# Side-chain replacements in a minibinder against a pentatricopeptide repeat protein

The target is a pentatricopeptide repeat-containing protein from lamiids.

Target sequence: MSTKLVQMYADCNNIEIARRLFDKLSEPNVFGWTAIILFYSRNGTFNECIFTYKEIKFKDVSGVSPNSLTFSSVLSACSHSGLVNEGLKIFDRMSTDFGFKPQTGHFTCLVDLLARAGQLDDAVDFIRKMHHGPDKHSWGSILAASLEQQSIRIGVQASEHLVNLELENAGHYVTLSNLYAKAGRPDDAVRVRRLMESRGLVKQFGYSSVSSGS

Starting minibinder sequence: MSRVEKIRERVLSEADRVMEFLKNSGGDNEELIQVAEKLKEAVKNQDFDEDELRFLFRAIRSVKQEGINQ

This is the structural model for those sequences.
């Protein structure tokens, strides 16, 4: 019996136990349901995460609303499953059905969802419509997806934002420089490497700085 | 003490440990602490079999892991 088949049987058993727990948590217990949804999301059982979320709406549980962690867990499951339309619907219904104002983490989940689905330009547009400050997690998700999908243009855009958001992260400068080179922009690649040096992110042999003051 | 009661005590103890961890790790873990606390209350106030308690133990540990990842 392959390891994959043994793992599938364990996952099915966990789902049946979770259904019994869902029924046994007899009072409207949003925290218990959130813990089950979080468990599904973290264990890679994304379809059951989404199904459990939807069951809350189908049970007569008066006065119970999903909370911030419930939404972030199910949106993350949509992201990992590539269920773009479902994730967008859940995000929209946070406010229209539940009067819940989406928070930064929920926006980040949406950006990740769009980026994973290959909708990189839509993910960039979504960030620009967010009225909160710069978000390194969202640009990080777009960068990671752009590298996997070999979208050099979007990768450059995301790296430029990350350099400006985390000025002391040498990794961002190296990544941006490499992307400029891949884009046929070697002068920009050199410029970024020199910028990294001028900010002291590359220790030069035989030279030290005394800029440790306040 | 029965096997079920031993597992029950392990779940309750783990919930307490997870809540203490979340309180001491800094950051904004109030929702996660509430989740662990309410799971603990459910375990105290309702009957669960062995398999259900083992699932809840894993659920409580997922709450801890979520706090680590934040």
């Amino acid at each position: 019996m392959s390891t994959k088949l043994v793992q599938m049987y364990a996952d099915c058993n966990n789902i049946e136990i979770a259904r019994r727990l869902f029924d046994k948590l007899s009072e409207p217990n949003v925290f218990g349901w959130t813990a089950i949804i979080l468990f599904y999301s973290r264990n890679g059982t994304f379809n059951e995460c989404i199904f459990t979320y939807k069951e809350i709406k189908f049970k007569d549980v008066s006065g119970v609303s999903p909370n911030s962690l419930t939404f972030s867990s199910v949106l993350s499951a949509c992201s990992h499953s590539g269920l773009v339309n479902e994730g967008l619907k859940i995000f929209d219904r946070m406010s229209t059905d539940f009067g819940f104002k989406p928070q930064t983490g929920h926006f980040t989940c949406l950006v990740d969802l769009l980026a994973r689905a290959g909708q990189l330009d839509d993910a960039v547009d979504f960030i620009r419509k967010m009225h909160h400050g710069p978000d390194k997690h969202s640009w990080g998700s777009i960068l990671a997806a752009s590298l996997e999908q070999q979208s050099i243009r979007i990768g450059v855009q995301a790296s430029e934002h990350l350099v400006n958001l985390e000025l002391e992260n040498a990794g961002h400068y190296v990544t941006l420089s490499n992307l400029y080179a891949k884009a046929g922009r070697p002068d920009d690649a050199v410029r970024v490497r020199r910028l990294m040096e001028s900010r002291g992110l590359v220790k030069q042999f035989g030279y030290s700085s005394v800029s440790s003051g306040s | 003490m029965s096997r079920v009661e031993k597992i029950r005590e392990r779940v309750l103890s783990e919930a307490d440990r997870v809540m203490e961890f979340l309180k001491n790790s800094g950051g904004d873990n109030e929702e996660l602490i509430q989740v662990a606390e309410k799971l603990k209350e459910a375990v105290k106030n309702q009957d669960f079999d062995e398999d259900e308690l083992r699932f809840l133990f894993r659920a409580i540990r997922s709450v801890k892991q979520e706090g680590i990842n934040q």

All structures and binding outcomes described here come from computation, not from measurement.

## Helix 2 and the surface around target F31

With V35Y installed, the binder is predicted to be inferior to the starting sequence, which serves as the initial template. Binder V35, in helix 2, rests against target F31 and A35. The variant cannot be placed reliably on the target, so its contacts are unknown, but a tyrosine ring may be too large for the space that valine occupies. V35 is retained.

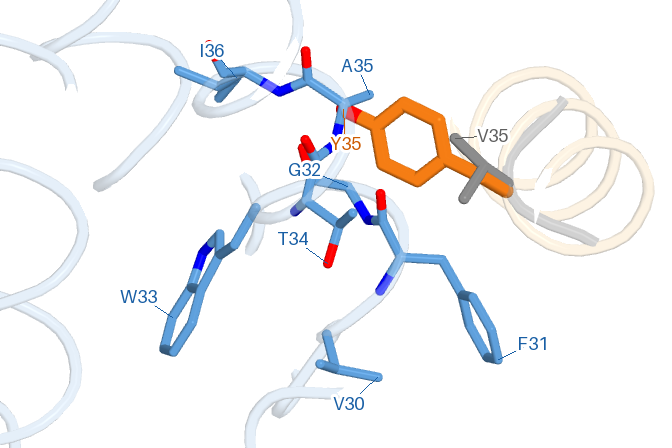
V35Y laid onto the template's pose near target F31 and A35, with the old side chain in gray, the new one in orange and target residues in blue. Here and below, any dashes link polar atoms that lie close in one sampled model; the discussion ignores those that don't recur across predictions.

The K38F variant, assessed for binding to the target, is predicted to bind more strongly than the template. In helix 2, the lysine touches only target F31, whereas phenylalanine also reaches target L25, N29 and G32. Binder E31 additionally gains packing against target L69 and a hydrogen bond to its backbone. An aromatic ring probably covers this largely nonpolar patch better than a flexible, charged chain does. This design becomes the template.

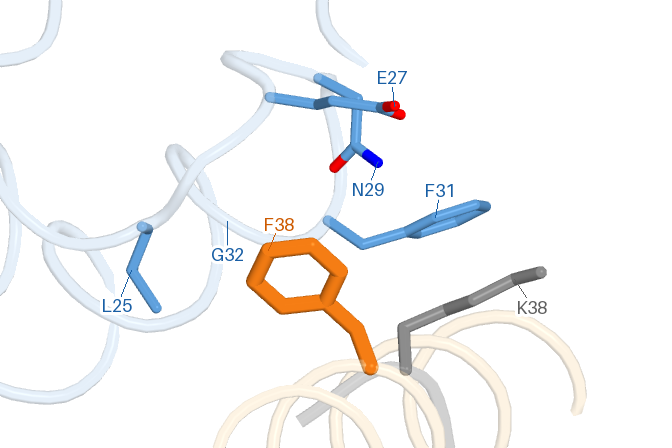
K38F beside target L25, N29, F31 and G32.

## Helix 3 and the preceding loop

From the modelling, it seems that the E66Y variant binds less strongly than the template. Binder E66, late in helix 3, lies against target L38 and L69 and forms a salt bridge with target R42. Tyrosine touches the same residues and hydrogen-bonds to target S72, but cannot form the salt bridge. Elsewhere, binder S62 meets target R42, while binder V35 parts from target T34. The new contacts apparently do not make up for the lost charge pair, and E66 stays.

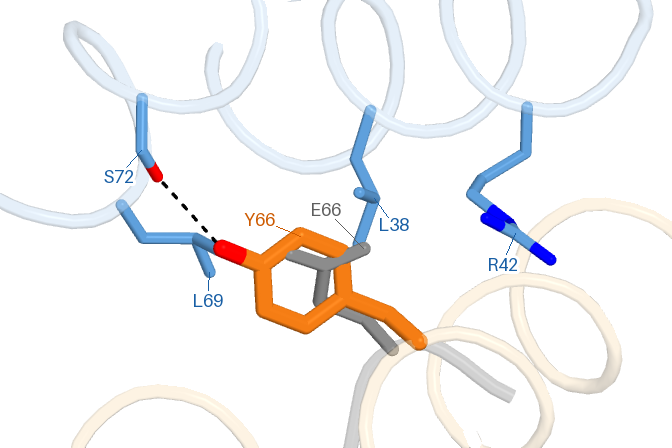
E66Y with target L38, R42, L69 and S72.

The predicted grip of the Q46G variant neither tightens nor loosens appreciably. Binder Q46, in the loop before helix 3, hydrogen-bonds to the backbone of target K24, and glycine makes no lasting contact. That bond seems to contribute little, perhaps because water can satisfy the same groups. The template is unchanged.

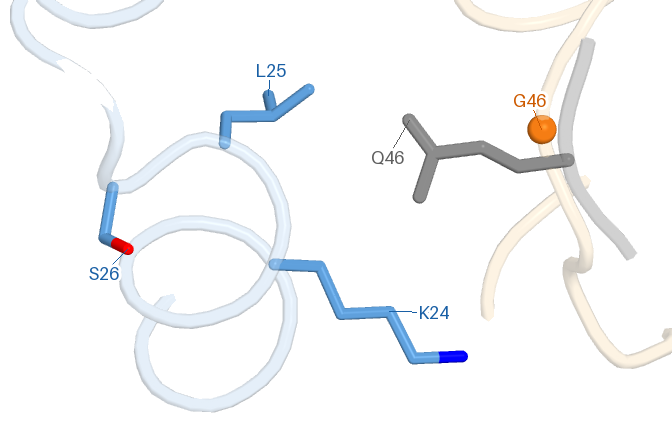
Q46G near target K24, L25 and S26.

Our calculations indicate that F55Y is roughly neutral toward complex formation. Either ring at this helix 3 position sits against target I17, A18, L21 and F39. Binder A59 gains contact with target F39, while binder E52 loses its packing against target K24. The shared aromatic ring probably does the work on this hydrophobic surface, with the hydroxyl offering no net benefit. F55 is kept.

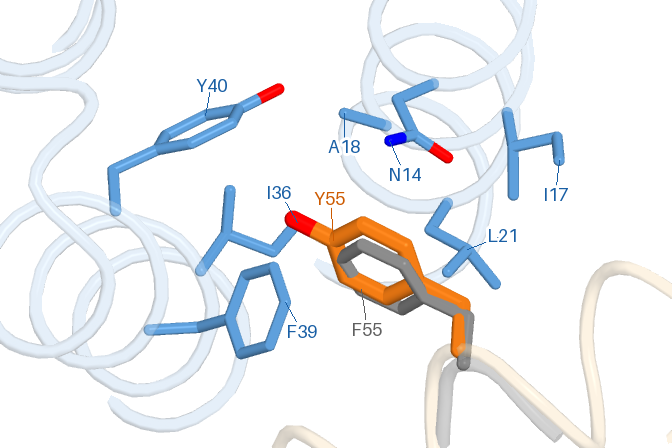
F55Y among target I17, A18, L21 and F39.

With S62T installed, the binder is expected to prove superior to the template. Binder S62, in helix 3, hydrogen-bonds to target N43. Threonine preserves that bond and adds packing against target L38 and R42, although binder Q65 loses touch with R42. The extra methyl group plausibly fills a small gap while leaving the hydroxyl available. S62T is carried forward alongside K38F.

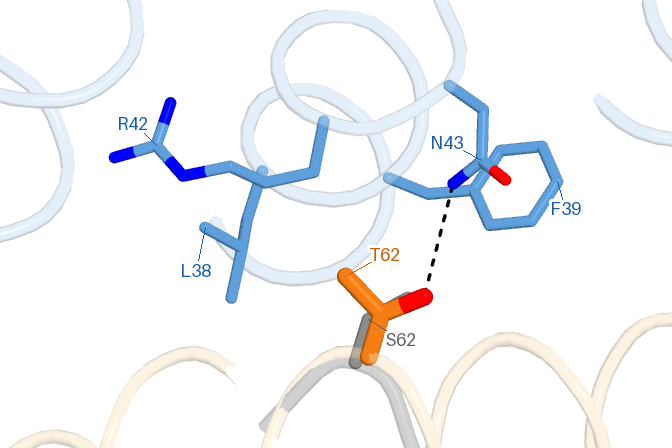
S62T with target L38, F39, R42 and N43.

## Contacts along both helices

When binding is computed for the design combining E31Q and Q34L, it is weaker than for the template. Both positions lie in helix 2. Binder E31 rests against target N67 and S68 and hydrogen-bonds to the backbone of target S68 and L69. Glutamine instead bonds to N67 and touches N67 and L69, giving up the backbone bonds. At binder position 34, glutamine and leucine both contact target F31. The lost backbone bonds are a plausible cause, but the effects of the two replacements cannot be separated. Neither is kept.

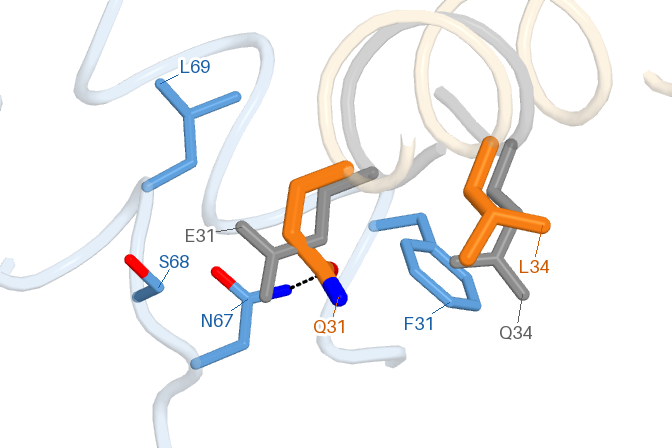
E31Q and Q34L with target F31, N67, S68 and L69.

Introduced into the template that now carries T62, E66Y again seems to weaken predicted binding. Tyrosine lies against target L38, R42 and L69, this time without a hydrogen bond to target S72, and the glutamate's salt bridge to R42 is once more lost. The same outcome in two backgrounds supports the inference that negative charge is worth more here than aromatic bulk. E66 remains.

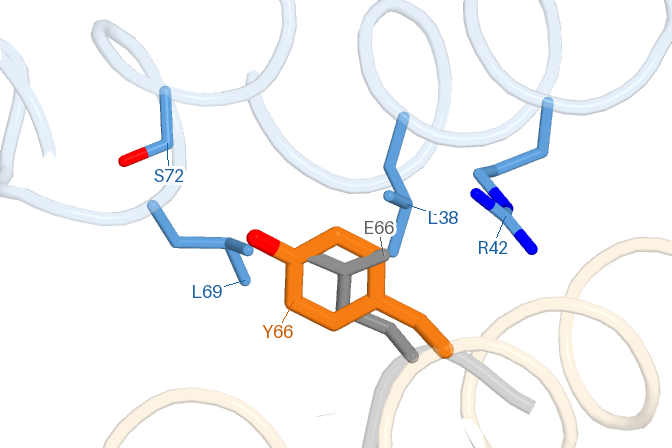
E66Y shown against target L38, R42, L69 and S72.

The modelled grip of the L56K variant loosens greatly. Binder L56, in helix 3, makes a hydrophobic contact with target L21, and no dependable bound arrangement emerges for the lysine variant. Placing a charge in this nonpolar setting probably carries a cost, either at the interface or in the binder's own fold. The replacement is discarded.

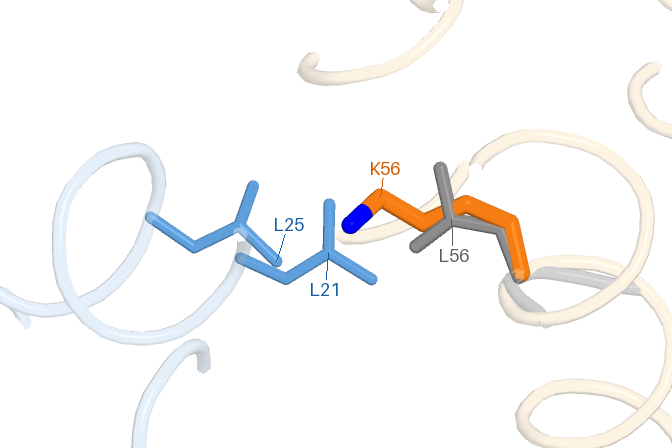
L56K laid onto the template's pose beside target L21 and L25.

Our calculations indicate that F38R and R58A together strongly disfavor complex formation. In helix 2, binder R38 touches only target F31, giving up the phenylalanine's contacts with target L25, N29 and G32. In helix 3, binder A58 still meets target F39 but lacks the arginine's hydrogen bond to target N14.

The changes spread further: binder L32, D51 and F55 lose contact with target L69, I17 and A18, respectively, while F55 reaches target Y40 and binder Q46 bonds to the backbone of target K24. Arginine at binder position 38 recalls the limited contact of the original lysine, but either replacement could account for much of the decline. The template keeps F38 and R58.

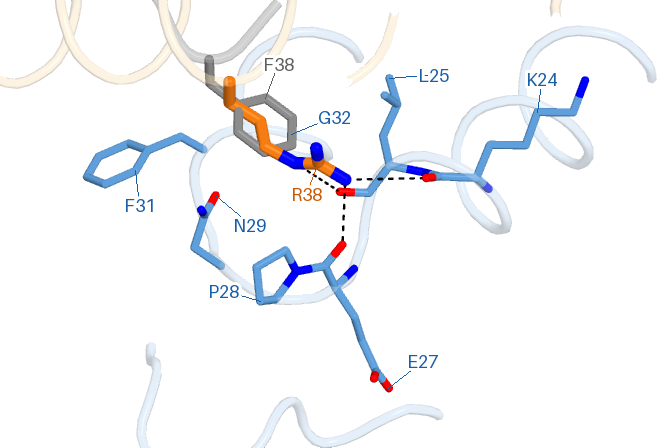
F38R beside target L25, N29, F31 and G32.

With V35T and N69D installed, the binder is predicted to be superior to the template. In helix 2, binder V35 touches target F31, T34 and A35, whereas the similarly sized threonine touches only A35. At the end of helix 3, binder N69 has no persistent partner, but aspartate forms a salt bridge with target R42. Binder R58 also gains a hydrogen bond to target N43 and binder Q65 returns to R42, while binder E52 loses packing against target R20. The new charge pair is an attractive explanation, although neither replacement is tested alone. Both enter the template.

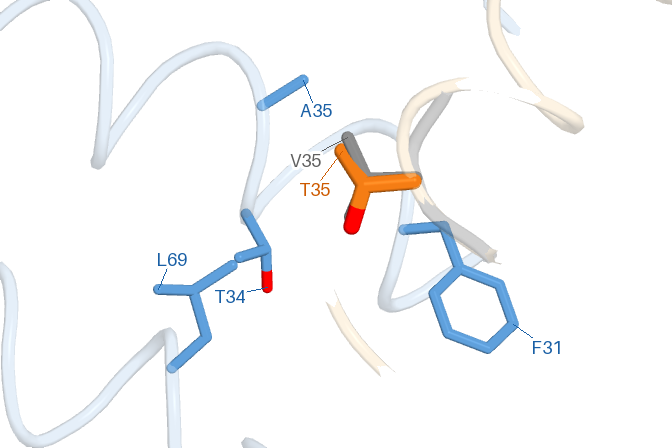
V35T with target F31, T34 and A35.

The computed grip of the R58P variant loosens sharply. Binder R58 hydrogen-bonds to target N14 and N43 and lies against target F39. Proline makes neither bond and only grazes F39, which binder T62 now contacts. Proline also lacks the backbone amide hydrogen needed within a helix, so distortion of helix 3 may compound the lost contacts. R58 is retained.

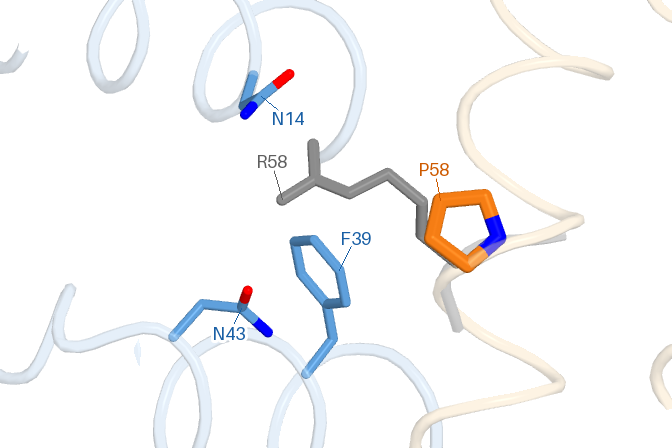
R58P near target N14, F39 and N43.

## The surfaces around target I17, L21 and S68

The D51Y variant, assessed against the target, is expected to bind less strongly than the template. Binder D51, early in helix 3, touches target I17, and so does tyrosine, so the contacts do not explain the difference. One possibility is that aspartate helps through its charge, which suits both the start of a helix and the nearby target R20. D51 stays.

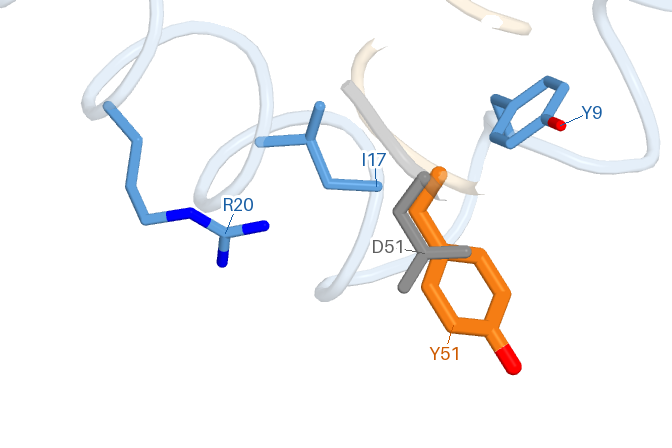
D51Y with target Y9, I17 and R20.

In the predictions, the design combining E31R and E66A seems to bind far less strongly than the template. Binder R31 touches only target N67, without the glutamate's hydrogen bonds to the backbone of target S68 and L69. Binder A66 touches target L38 and R42 but loses the salt bridge and the contact with L69. Binder R58 and Q65 also release target N43 and R42, respectively, while binder T62 meets target F39. Removing acidic anchors from both helices probably explains the large decline, though their shares are unknown. Neither replacement is adopted.

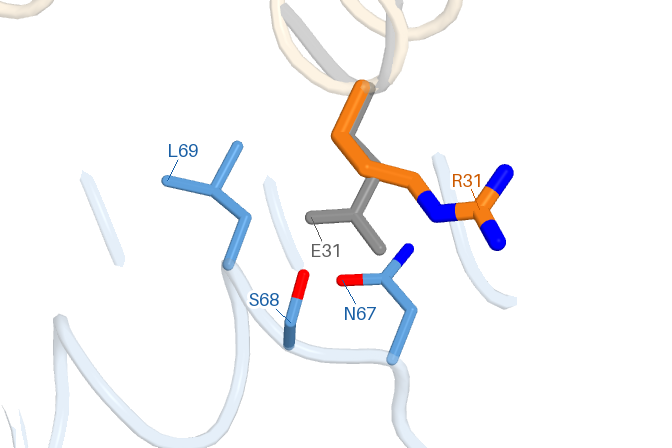
E31R beside target N67, S68 and L69.

The predicted grip of the D51F variant loosens. Phenylalanine touches target I17 just as aspartate does, and binder R58 loses its hydrogen bond to target N43. Since both aromatic replacements fall short, the tyrosine hydroxyl is unlikely to be the cause of the earlier result. Both remove a negative charge without reaching a new partner, which may be their common weakness. The template keeps D51.

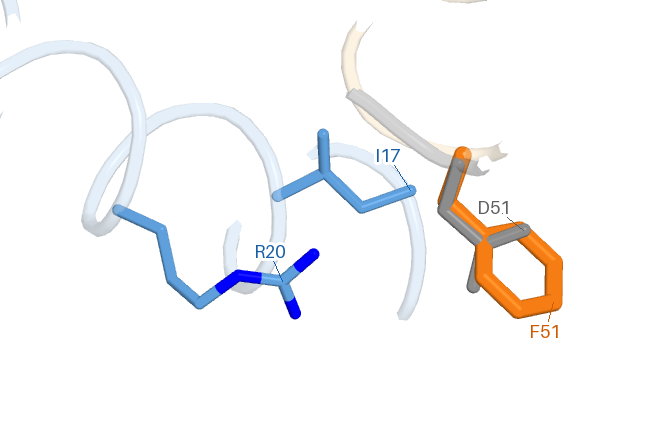
D51F with target I17 and R20.

Our calculations indicate that E31D is approximately neutral toward complex formation. The shorter acid no longer packs against target S68, but still touches target N67 and hydrogen-bonds to the backbone of target S68 and L69. Binder D51 loses contact with target I17, and binder R58 with target F39 and N43, at no evident net cost. Taken with the glutamine and arginine designs, this suggests that a carboxylate able to reach the target backbone matters more than side-chain length. E31 is left in place.

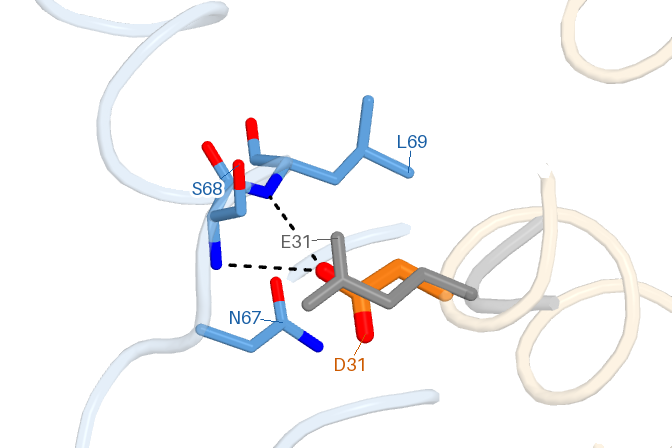
E31D near target N67, S68 and L69.

With L56Y installed, the binder is expected to prove inferior to the template. Tyrosine keeps the leucine's contact with target L21, but binder R58 loses its packing against target F39 and its bond to target N43. Those losses also accompany the neutral E31D design, so they are an incomplete explanation. Together with L56K, the result suggests that this site prefers a compact, fully nonpolar side chain. L56 is retained.

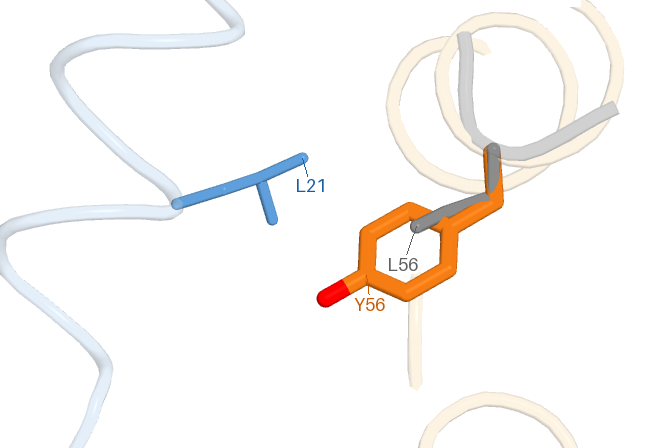
L56Y beside target L21.

## The interface as a whole

The best design overall carries V35T, K38F, S62T and N69D. It is predicted to bind far better than the starting minibinder, and its interface is modelled with confidence.

Final sequence: MSRVEKIRERVLSEADRVMEFLKNSGGDNEELIQTAEFLKEAVKNQDFDEDELRFLFRAIRTVKQEGIDQ

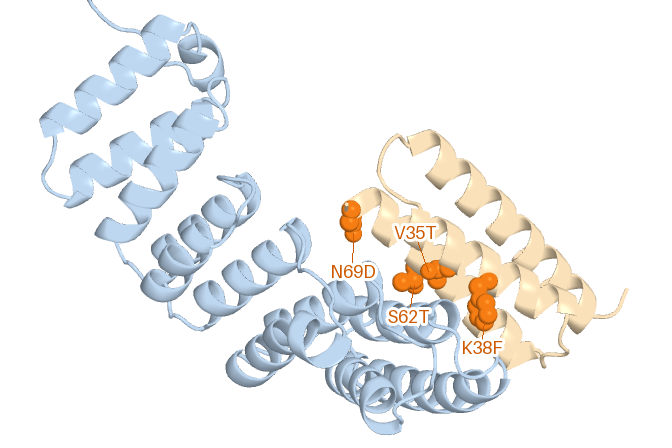
The final complex, with the target in pale blue, the binder in pale orange and the side chains that differ from the start as orange spheres.

The predictions favor a binder that covers the target's nonpolar patches with well-fitting side chains. In helix 2, this means phenylalanine at position 38, spanning target L25, N29, F31 and G32, and a small residue such as threonine or valine at position 35, facing target A35. In helix 3, it means phenylalanine or tyrosine at position 55 over target I17, A18, L21 and F39, leucine at position 56 against target L21, and threonine at position 62 against target L38 and R42.

Around these contacts, the predictions favor specific polar partners. Glutamate or aspartate at binder position 31 engages the backbone of target S68 and L69, binder E66 and D69 pair with target R42, and binder R58 reaches target N14 and N43. The support for T35, D69 and the need for an acid at position 31 is less direct, because it rests on paired replacements. Aspartate is preferred to an aromatic ring at binder position 51, while the side chain of binder Q46 appears dispensable.

The predictions disfavor tyrosine at binder positions 35, 56 and 66, lysine at position 56, proline at position 58, and a positive charge in place of F38. Among the aromatic replacements tried, only the one at position 38 improves predicted binding, probably because it extends packing without sacrificing a salt bridge or crowding its site.